An antibody Fv against a bacterial GNAT family acetyltransferase

Target, a GNAT family acetyltransferase: MEQKDIEVILQYRQREVDMDEVFHRIKEDYEAHGHKEEIKKQEVYVKPEDFTAYYVINGDAVGKVQLF

Starting Fv, numbered sequentially along each chain: VH: QVQLQQSGPEVVKPGASVKMSCKASGYTSDLILIHWVRQKPGQGLDWIGYILPSEGKTDYDEKFKGKATLTSDTSTSTAYMELSSLRSEDTAVYYCARSPYIPGIILEFNYWGQGTLVTVSS VL: DIVMTQSPDSLAVSLGERVTMNCKSSQSLYSSELGKNGLAWYQQKPGQSPKLLIYWASTRASGVPDRFSGSGSGTDFTLTISSVQAEDVAVYYCQQYYSGFTFGGGTKLEIK

The predicted pose of the binder on its target:
């Protein structure tokens, strides 16, 4: 049995989001900026107080997506 | 693929000013800081300051306040450093470097330019 | 300001040897908010600009060979090269980015 049944729900005050959706938004944002490179390393900084997740991919692509 | 291309070497006389450039290519983003670092001949690294190009926000090490002025032009993805009132001890290689900018988090310098040699001689 | 002290100033080793070098800060670099130490290691080969090796004290930067590792916490940090190669001849700098940005004086690595 794989670990793929794990869902992570971020709750902050009266808001929530499924982290799978956040990771999907990151992938879309990365690709929308024209990036085609294989993702070898992805760091995600989730800042609920900003309603934002920031990402750094492969040490060079820096971006952000909405949480809520 | 991220590259920071710096302007060429400068030879100037004491008392002069110099303005050097650092152009980012490959991947550009509003979420970066451009740092400047001095390396005197045979010596280590001294942080000068940074600029957040998206906002024009700067911060300087105390010993470079009044000496260095950091600006940027977002339309060309270029950051600039001007050094004023140059003296012989300002002879050094000046690097630009990039860090990710994430509000509230201080991050490492993940890309460096090739350096600009400034020689101050009479 | 946080003072960064590196030791030794220089060392010479044979190819394939394990090398350790140290970096000590005048204040703790540990952020309880982030659960991480604001400490990086850079490699500067002769005639080249610095290159990031390690950040957050122990995280290897993209493209850096497995033989490089960082360890330590608080005020005491170590860079280790498990099996030195000829291309590792360089000066290695530690840098704190916990409060401001301060570099250590460097450790020069040579092959004897």

All structures here are computed, not measured, so every effect on binding is a prediction.

Is VH L31->H/R98->F/I105->V likely to harm binding?

Result: Yes, it is likely harmful. In the starting design, VH L31 lies against target V62, G63 and K64, VH R98 hydrogen-bonds to the backbone of target D60, and VH I105 rests on target Y45. The mutant cannot be placed reliably, so no single substitution can be blamed.

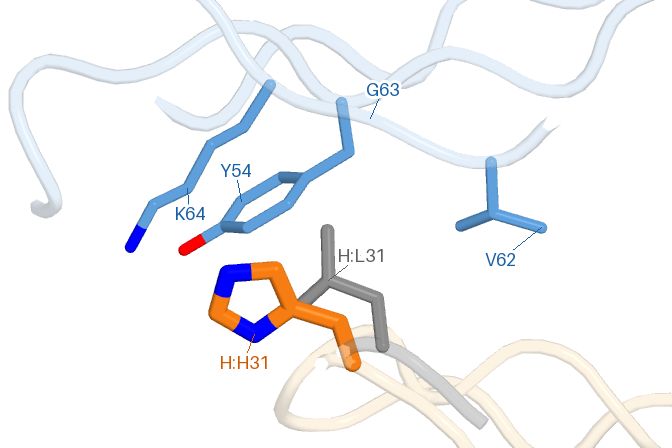
VH L31->H near target Y54, V62, G63 and K64, with the old side chain gray, the new one orange and target residues blue. Only one of the repeated predictions is pictured each time, with dashes for its possible hydrogen bonds; the text goes by what most predictions agree on, which may be fewer bonds.

What is VL K36->R predicted to do to binding?

Result: Nothing notable. Neither lysine nor arginine at this CDR-L1 position keeps a steady contact with the target. The starting design remains the current lead.

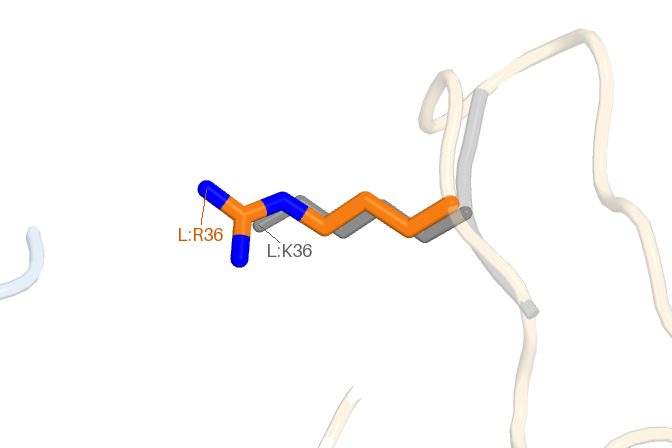
VL K36->R, with no target residue close enough to draw.

Is VH I105->Y expected to increase affinity?

Result: No change is expected. This CDR-H3 position gives up its contact with target Y45 and only grazes target K47. The larger ring is tolerated but not kept.

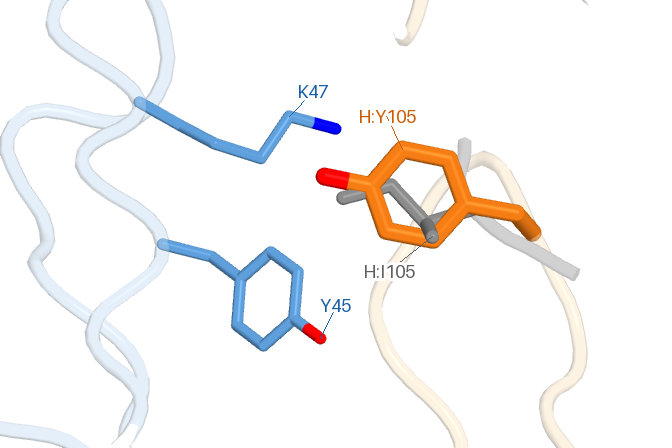
VH I105->Y beside target Y45 and K47.

Is VH Y27->N/Y111->D a tighter or looser predicted binder than the current lead?

Result: Neither. In CDR-H1, VH N27 still touches target H35 but loses target D60. VH D111 replaces a ring resting on D60 with a like charge, while VH R98 gains a salt bridge to D60. These effects may cancel, and the lead stands.

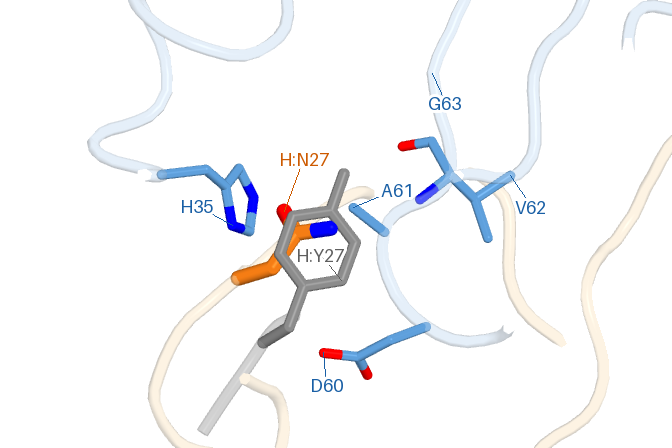
VH Y27->N near target H35, D60 and V62.

True or false: VH Y27->Q would outperform the current lead in predicted binding.

Result: False, the two would tie. Glutamine trades the ring's contacts with target H35 and D60 for a hydrogen bond to H35. It is not kept, but the ring appears dispensable.

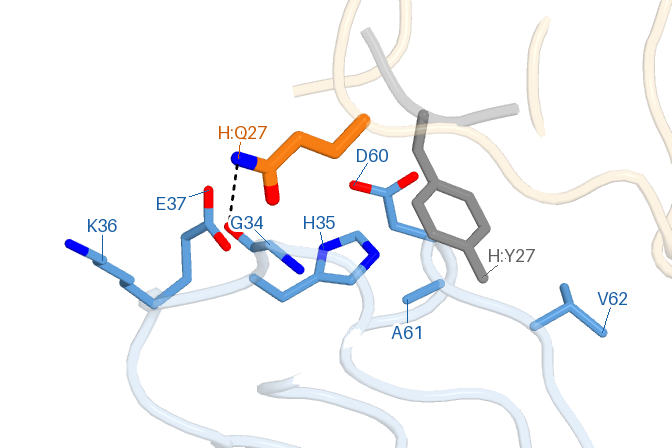
VH Y27->Q near target H35, D60 and V62.

Is VH G104->D/L107->F likely to harm binding?

Result: No, it is likely beneficial, and becomes the current lead. Both original CDR-H3 residues only brush the target. Now VH D104 forms a salt bridge with target K47, and VH F107 covers target Y45 and V56. Charge pairing and a broader nonpolar contact both suit these strand residues, though their contributions cannot be separated. Target D60 also gains a salt bridge from VH R98 and a hydrogen bond from VH Y111, while a few nonpolar contacts lapse.

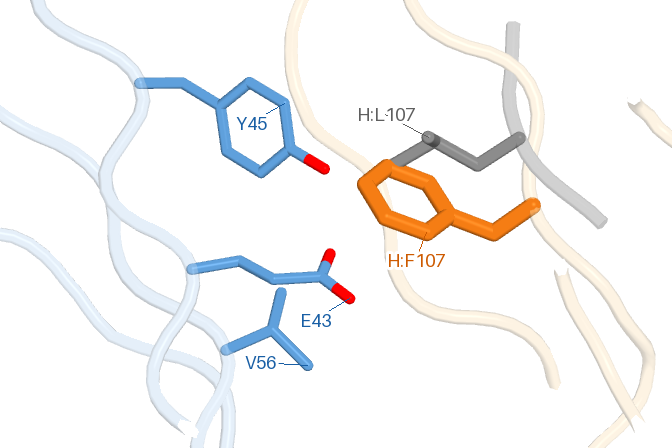
VH L107->F beside target E43, Y45 and V56.

What is VH P103->Q predicted to do to binding?

Result: It weakens binding greatly and is rejected. The proline sits against target K47 and Y54, and its backbone hydrogen-bonds to K47. The mutant has no dependable bound structure. Proline's rigid ring may hold CDR-H3 in shape as flexible glutamine cannot.

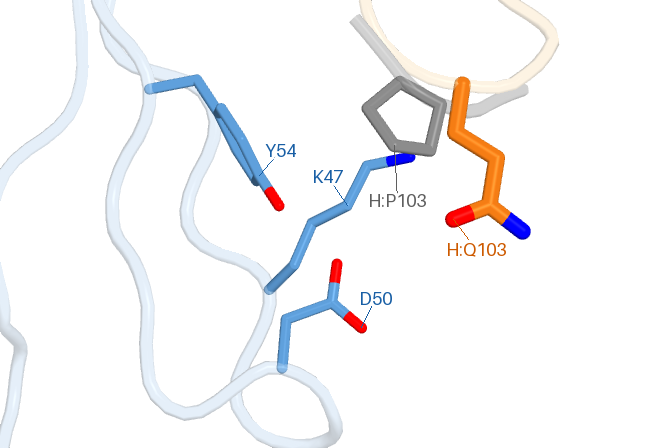
VH P103->Q near target K47, D50 and Y54.

Is VH F107->D with VL T59->S expected to increase affinity?

Result: No, a decrease is expected, so the lead stands. VH D107 abandons target Y45 and V56 and brings a negative charge close to target E43. In CDR-L2, VL S59 hydrogen-bonds to target K41, which threonine simply leaned against. Losing the ring and adding repulsion is the likelier cause, though it is not isolated.

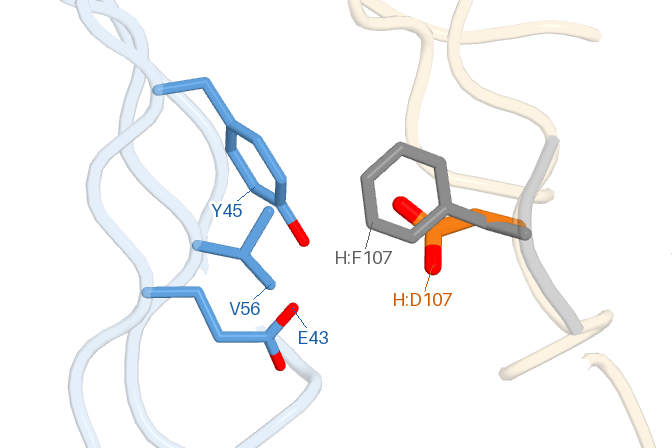
VH F107->D beside target E43, Y45 and V56.

Is VL S62->H a tighter or looser predicted binder than the current lead?

Result: Neither, and it is set aside. Histidine in CDR-L2 makes fuller contact with target N58 than serine does. VH P100 regains target V56 and VL K36 hydrogen-bonds to target Y45, but VH P103 loses its close fit against target K47.

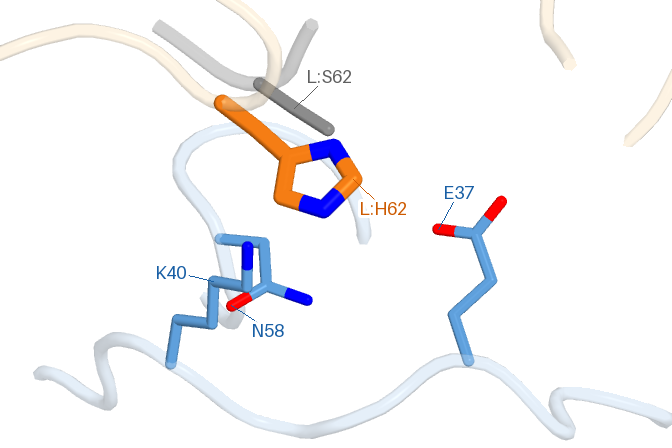
VL S62->H near target E37, K40 and N58.

True or false: VH Y27->E would outperform the current lead in predicted binding.

Result: True, and it becomes the current lead. The tyrosine touches target H33, H35 and A61 and hydrogen-bonds to the backbone of target V62, whereas glutamate has no lasting contact. Instead, VH T28 settles against target H33, VH S29 against V62 and VH P100 against target V56. The salt bridge from VH R98 to target D60 is lost. CDR-H1 may seat better, but the contacts do not fully explain the gain.

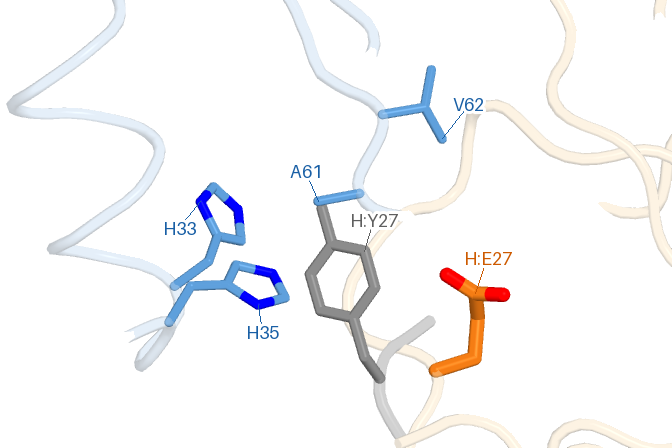
VH Y27->E near target H33, H35, A61 and V62.

Is VH T28->N likely to harm binding?

Result: Yes, it is likely harmful, and threonine stays. It rests on target H33 and hydrogen-bonds to target H35, while asparagine does neither. Neighboring VH S29 also loses its hold on target V62, suggesting that the branched threonine helps position CDR-H1.

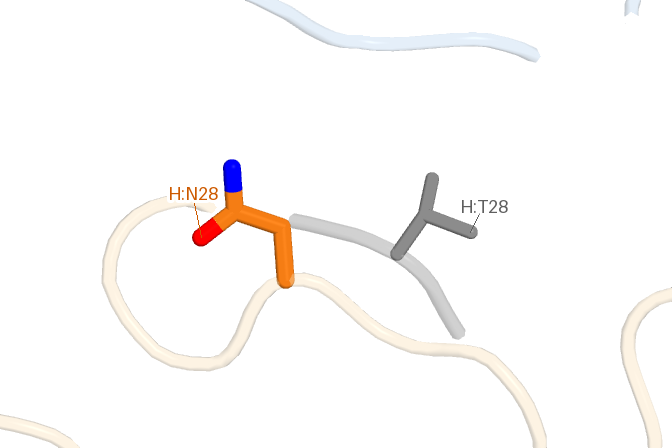
VH T28->N, with the old binder laid onto the new pose and no target residue close enough to draw.

What is VH I102->V/I105->Y/E108->K predicted to do to binding?

Result: It strengthens binding and becomes the current lead. VH V102 keeps isoleucine's contacts with target Y45 and Y54, and VH Y105 stays on Y45. VH K108 lies against target G59 and hydrogen-bonds to its backbone, where glutamate hardly reached. Target D60 gains a salt bridge from VH R98 and a hydrogen bond from VH N110, and VL W56 settles against target E43. Losses include the bond from VH P103 to target K47 and the salt bridge from VL K36 to E43. A positive charge plausibly suits the neighborhood of acidic D60, but no mutant isolates it.

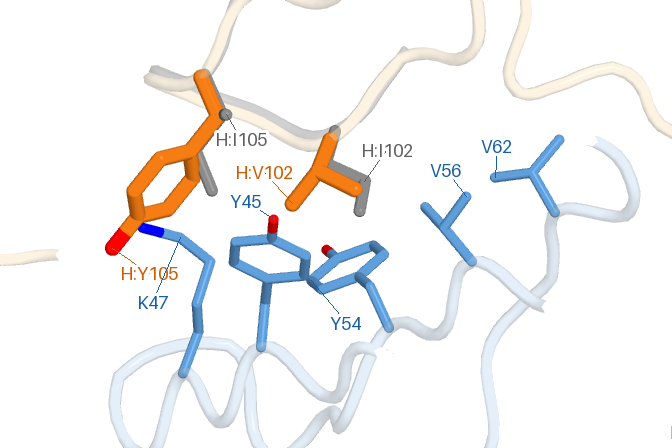
VH I102->V/I105->Y near target Y45, K47, Y54 and V56.

Is VH E27->Y with VL K36->R expected to increase affinity?

Result: No, a large decrease is expected, and the lead stands. The restored tyrosine touches target H35. VL R36 forms a salt bridge with target E43, which lysine only skims, but also approaches the like charge of target K41. VH K108 loses its close fit on target G59, as does VL W56 on E43. The earlier single substitutions point toward the tyrosine, though the arginine may contribute.

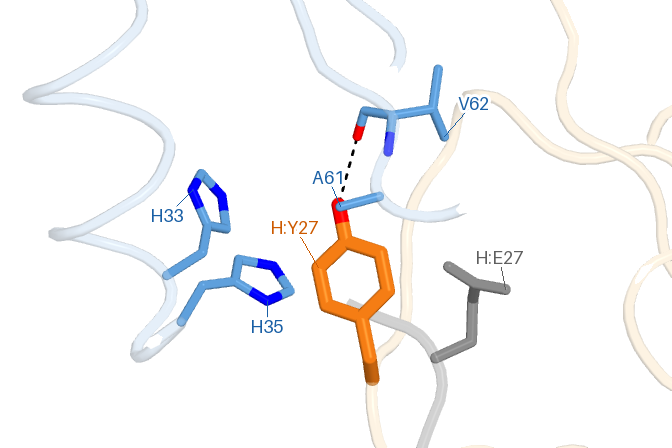
VH E27->Y near target H33, H35, A61 and V62.

Is VH D104->A/Y111->F with VL Y55->R a tighter or looser predicted binder than the current lead?

Result: Much looser, so it is discarded. Alanine cannot form the salt bridge to target K47, and phenylalanine lacks the hydroxyl that bonds to target D60. Arginine replaces a framework tyrosine that lies on target G59 and hydrogen-bonds to its backbone. The mutant's placement is too uncertain to show which loss matters most.

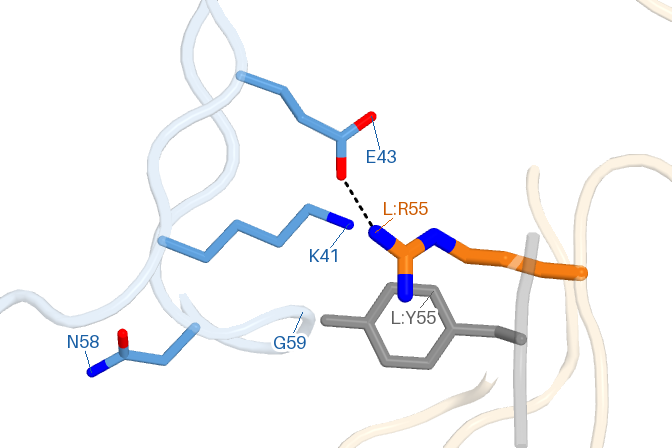
VL Y55->R near target K41, E43, N58 and G59.

True or false: VH Y105->D/F107->Y with VL S62->T would outperform the current lead in predicted binding.

Result: False, it would fall far short and is dropped. In the lead, both VH rings lie against target Y45, F107 also covers target V56, and VL S62 just reaches target N58. No trustworthy complex emerges for the mutant. Adding a charge and a hydroxyl to a largely nonpolar patch may be costly, but individual effects are unresolved.

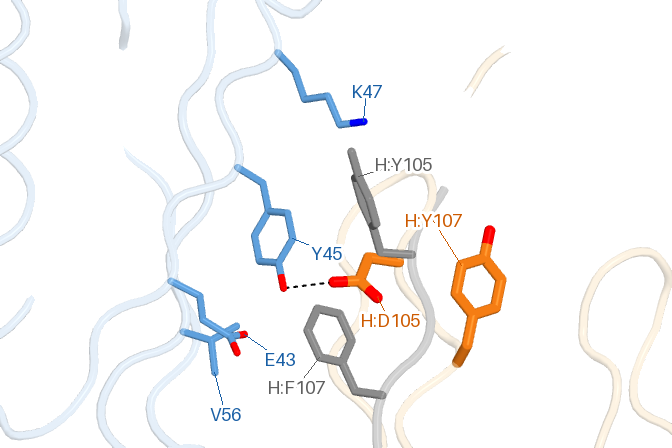
VH Y105->D/F107->Y near target E43, Y45, K47 and V56.

Is VH I106->L with VL K36->R likely to harm binding?

Result: No, it is likely neutral, and the lead stands. VH position 106 makes no steady contact either way. VL R36 forms a salt bridge with target E43 and VL L34 meets target Y45, while VL Y55 loses its hydrogen bond to target G59.

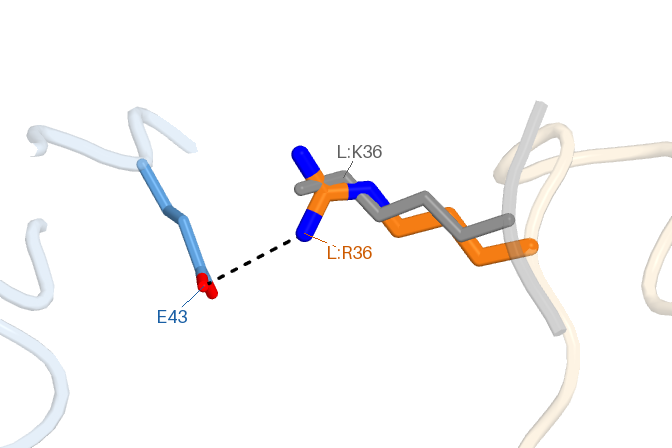
VL K36->R beside target E43.

What is VL E33->S/K36->R predicted to do to binding?

Result: Binding holds steady, and neither substitution is kept. VL position 33 has no regular partner on the target, and the salt bridge from VL R36 to target E43 again brings no gain. This tolerance of arginine further implicates VH Y27 in the large drop seen when they are combined.

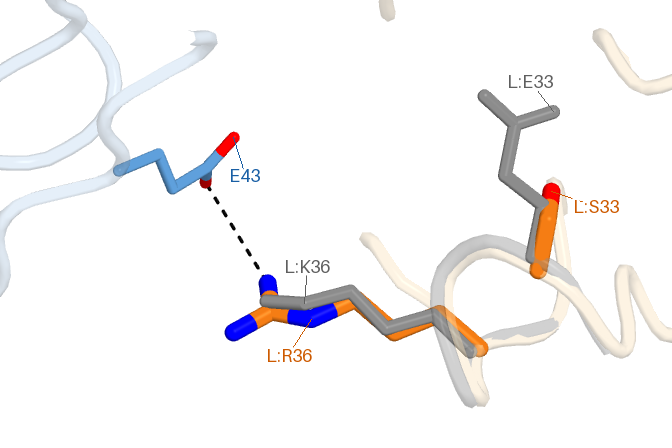
VL E33->S/K36->R near target E43.

The best design overall carries VH Y27->E/I102->V/G104->D/I105->Y/L107->F/E108->K and an unchanged VL. It is predicted to bind far better than the starting design, with moderate confidence in the modeled interface.

Final Fv: VH: QVQLQQSGPEVVKPGASVKMSCKASGETSDLILIHWVRQKPGQGLDWIGYILPSEGKTDYDEKFKGKATLTSDTSTSTAYMELSSLRSEDTAVYYCARSPYVPDYIFKFNYWGQGTLVTVSS VL: DIVMTQSPDSLAVSLGERVTMNCKSSQSLYSSELGKNGLAWYQQKPGQSPKLLIYWASTRASGVPDRFSGSGSGTDFTLTISSVQAEDVAVYYCQQYYSGFTFGGGTKLEIK

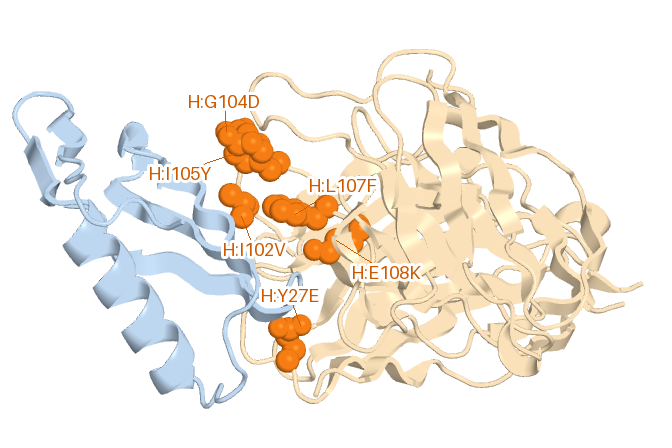
The final complex, with the target pale blue, the binder pale orange and side chains that differ from the start as orange spheres.

What do the predictions favor for this target?

They favor a CDR-H3 that covers target Y45, Y54 and V56 with nonpolar or aromatic side chains, here VH P100, V102, P103, Y105 and F107, with an acid at VH 104 facing target K47. The target's G59 and D60 loop suits hydrogen-bond donors and positive charge, supplied by VH R98, K108, N110 and Y111 and by VL Y55. Several of these preferences rest on grouped substitutions.

In CDR-H1, the predictions favor glutamate over tyrosine at VH 27, threonine at VH 28 against target H33, and retaining VH S29 and L31 along target V62 to K64. VL W56 and T59 complete the interface at target E43 and K41.

They argue against replacing VH P103 with glutamine or VH T28 with asparagine and, less certainly, against acids at VH 105 or 107. Extra contacts from VL R36 or H62 bring no predicted benefit.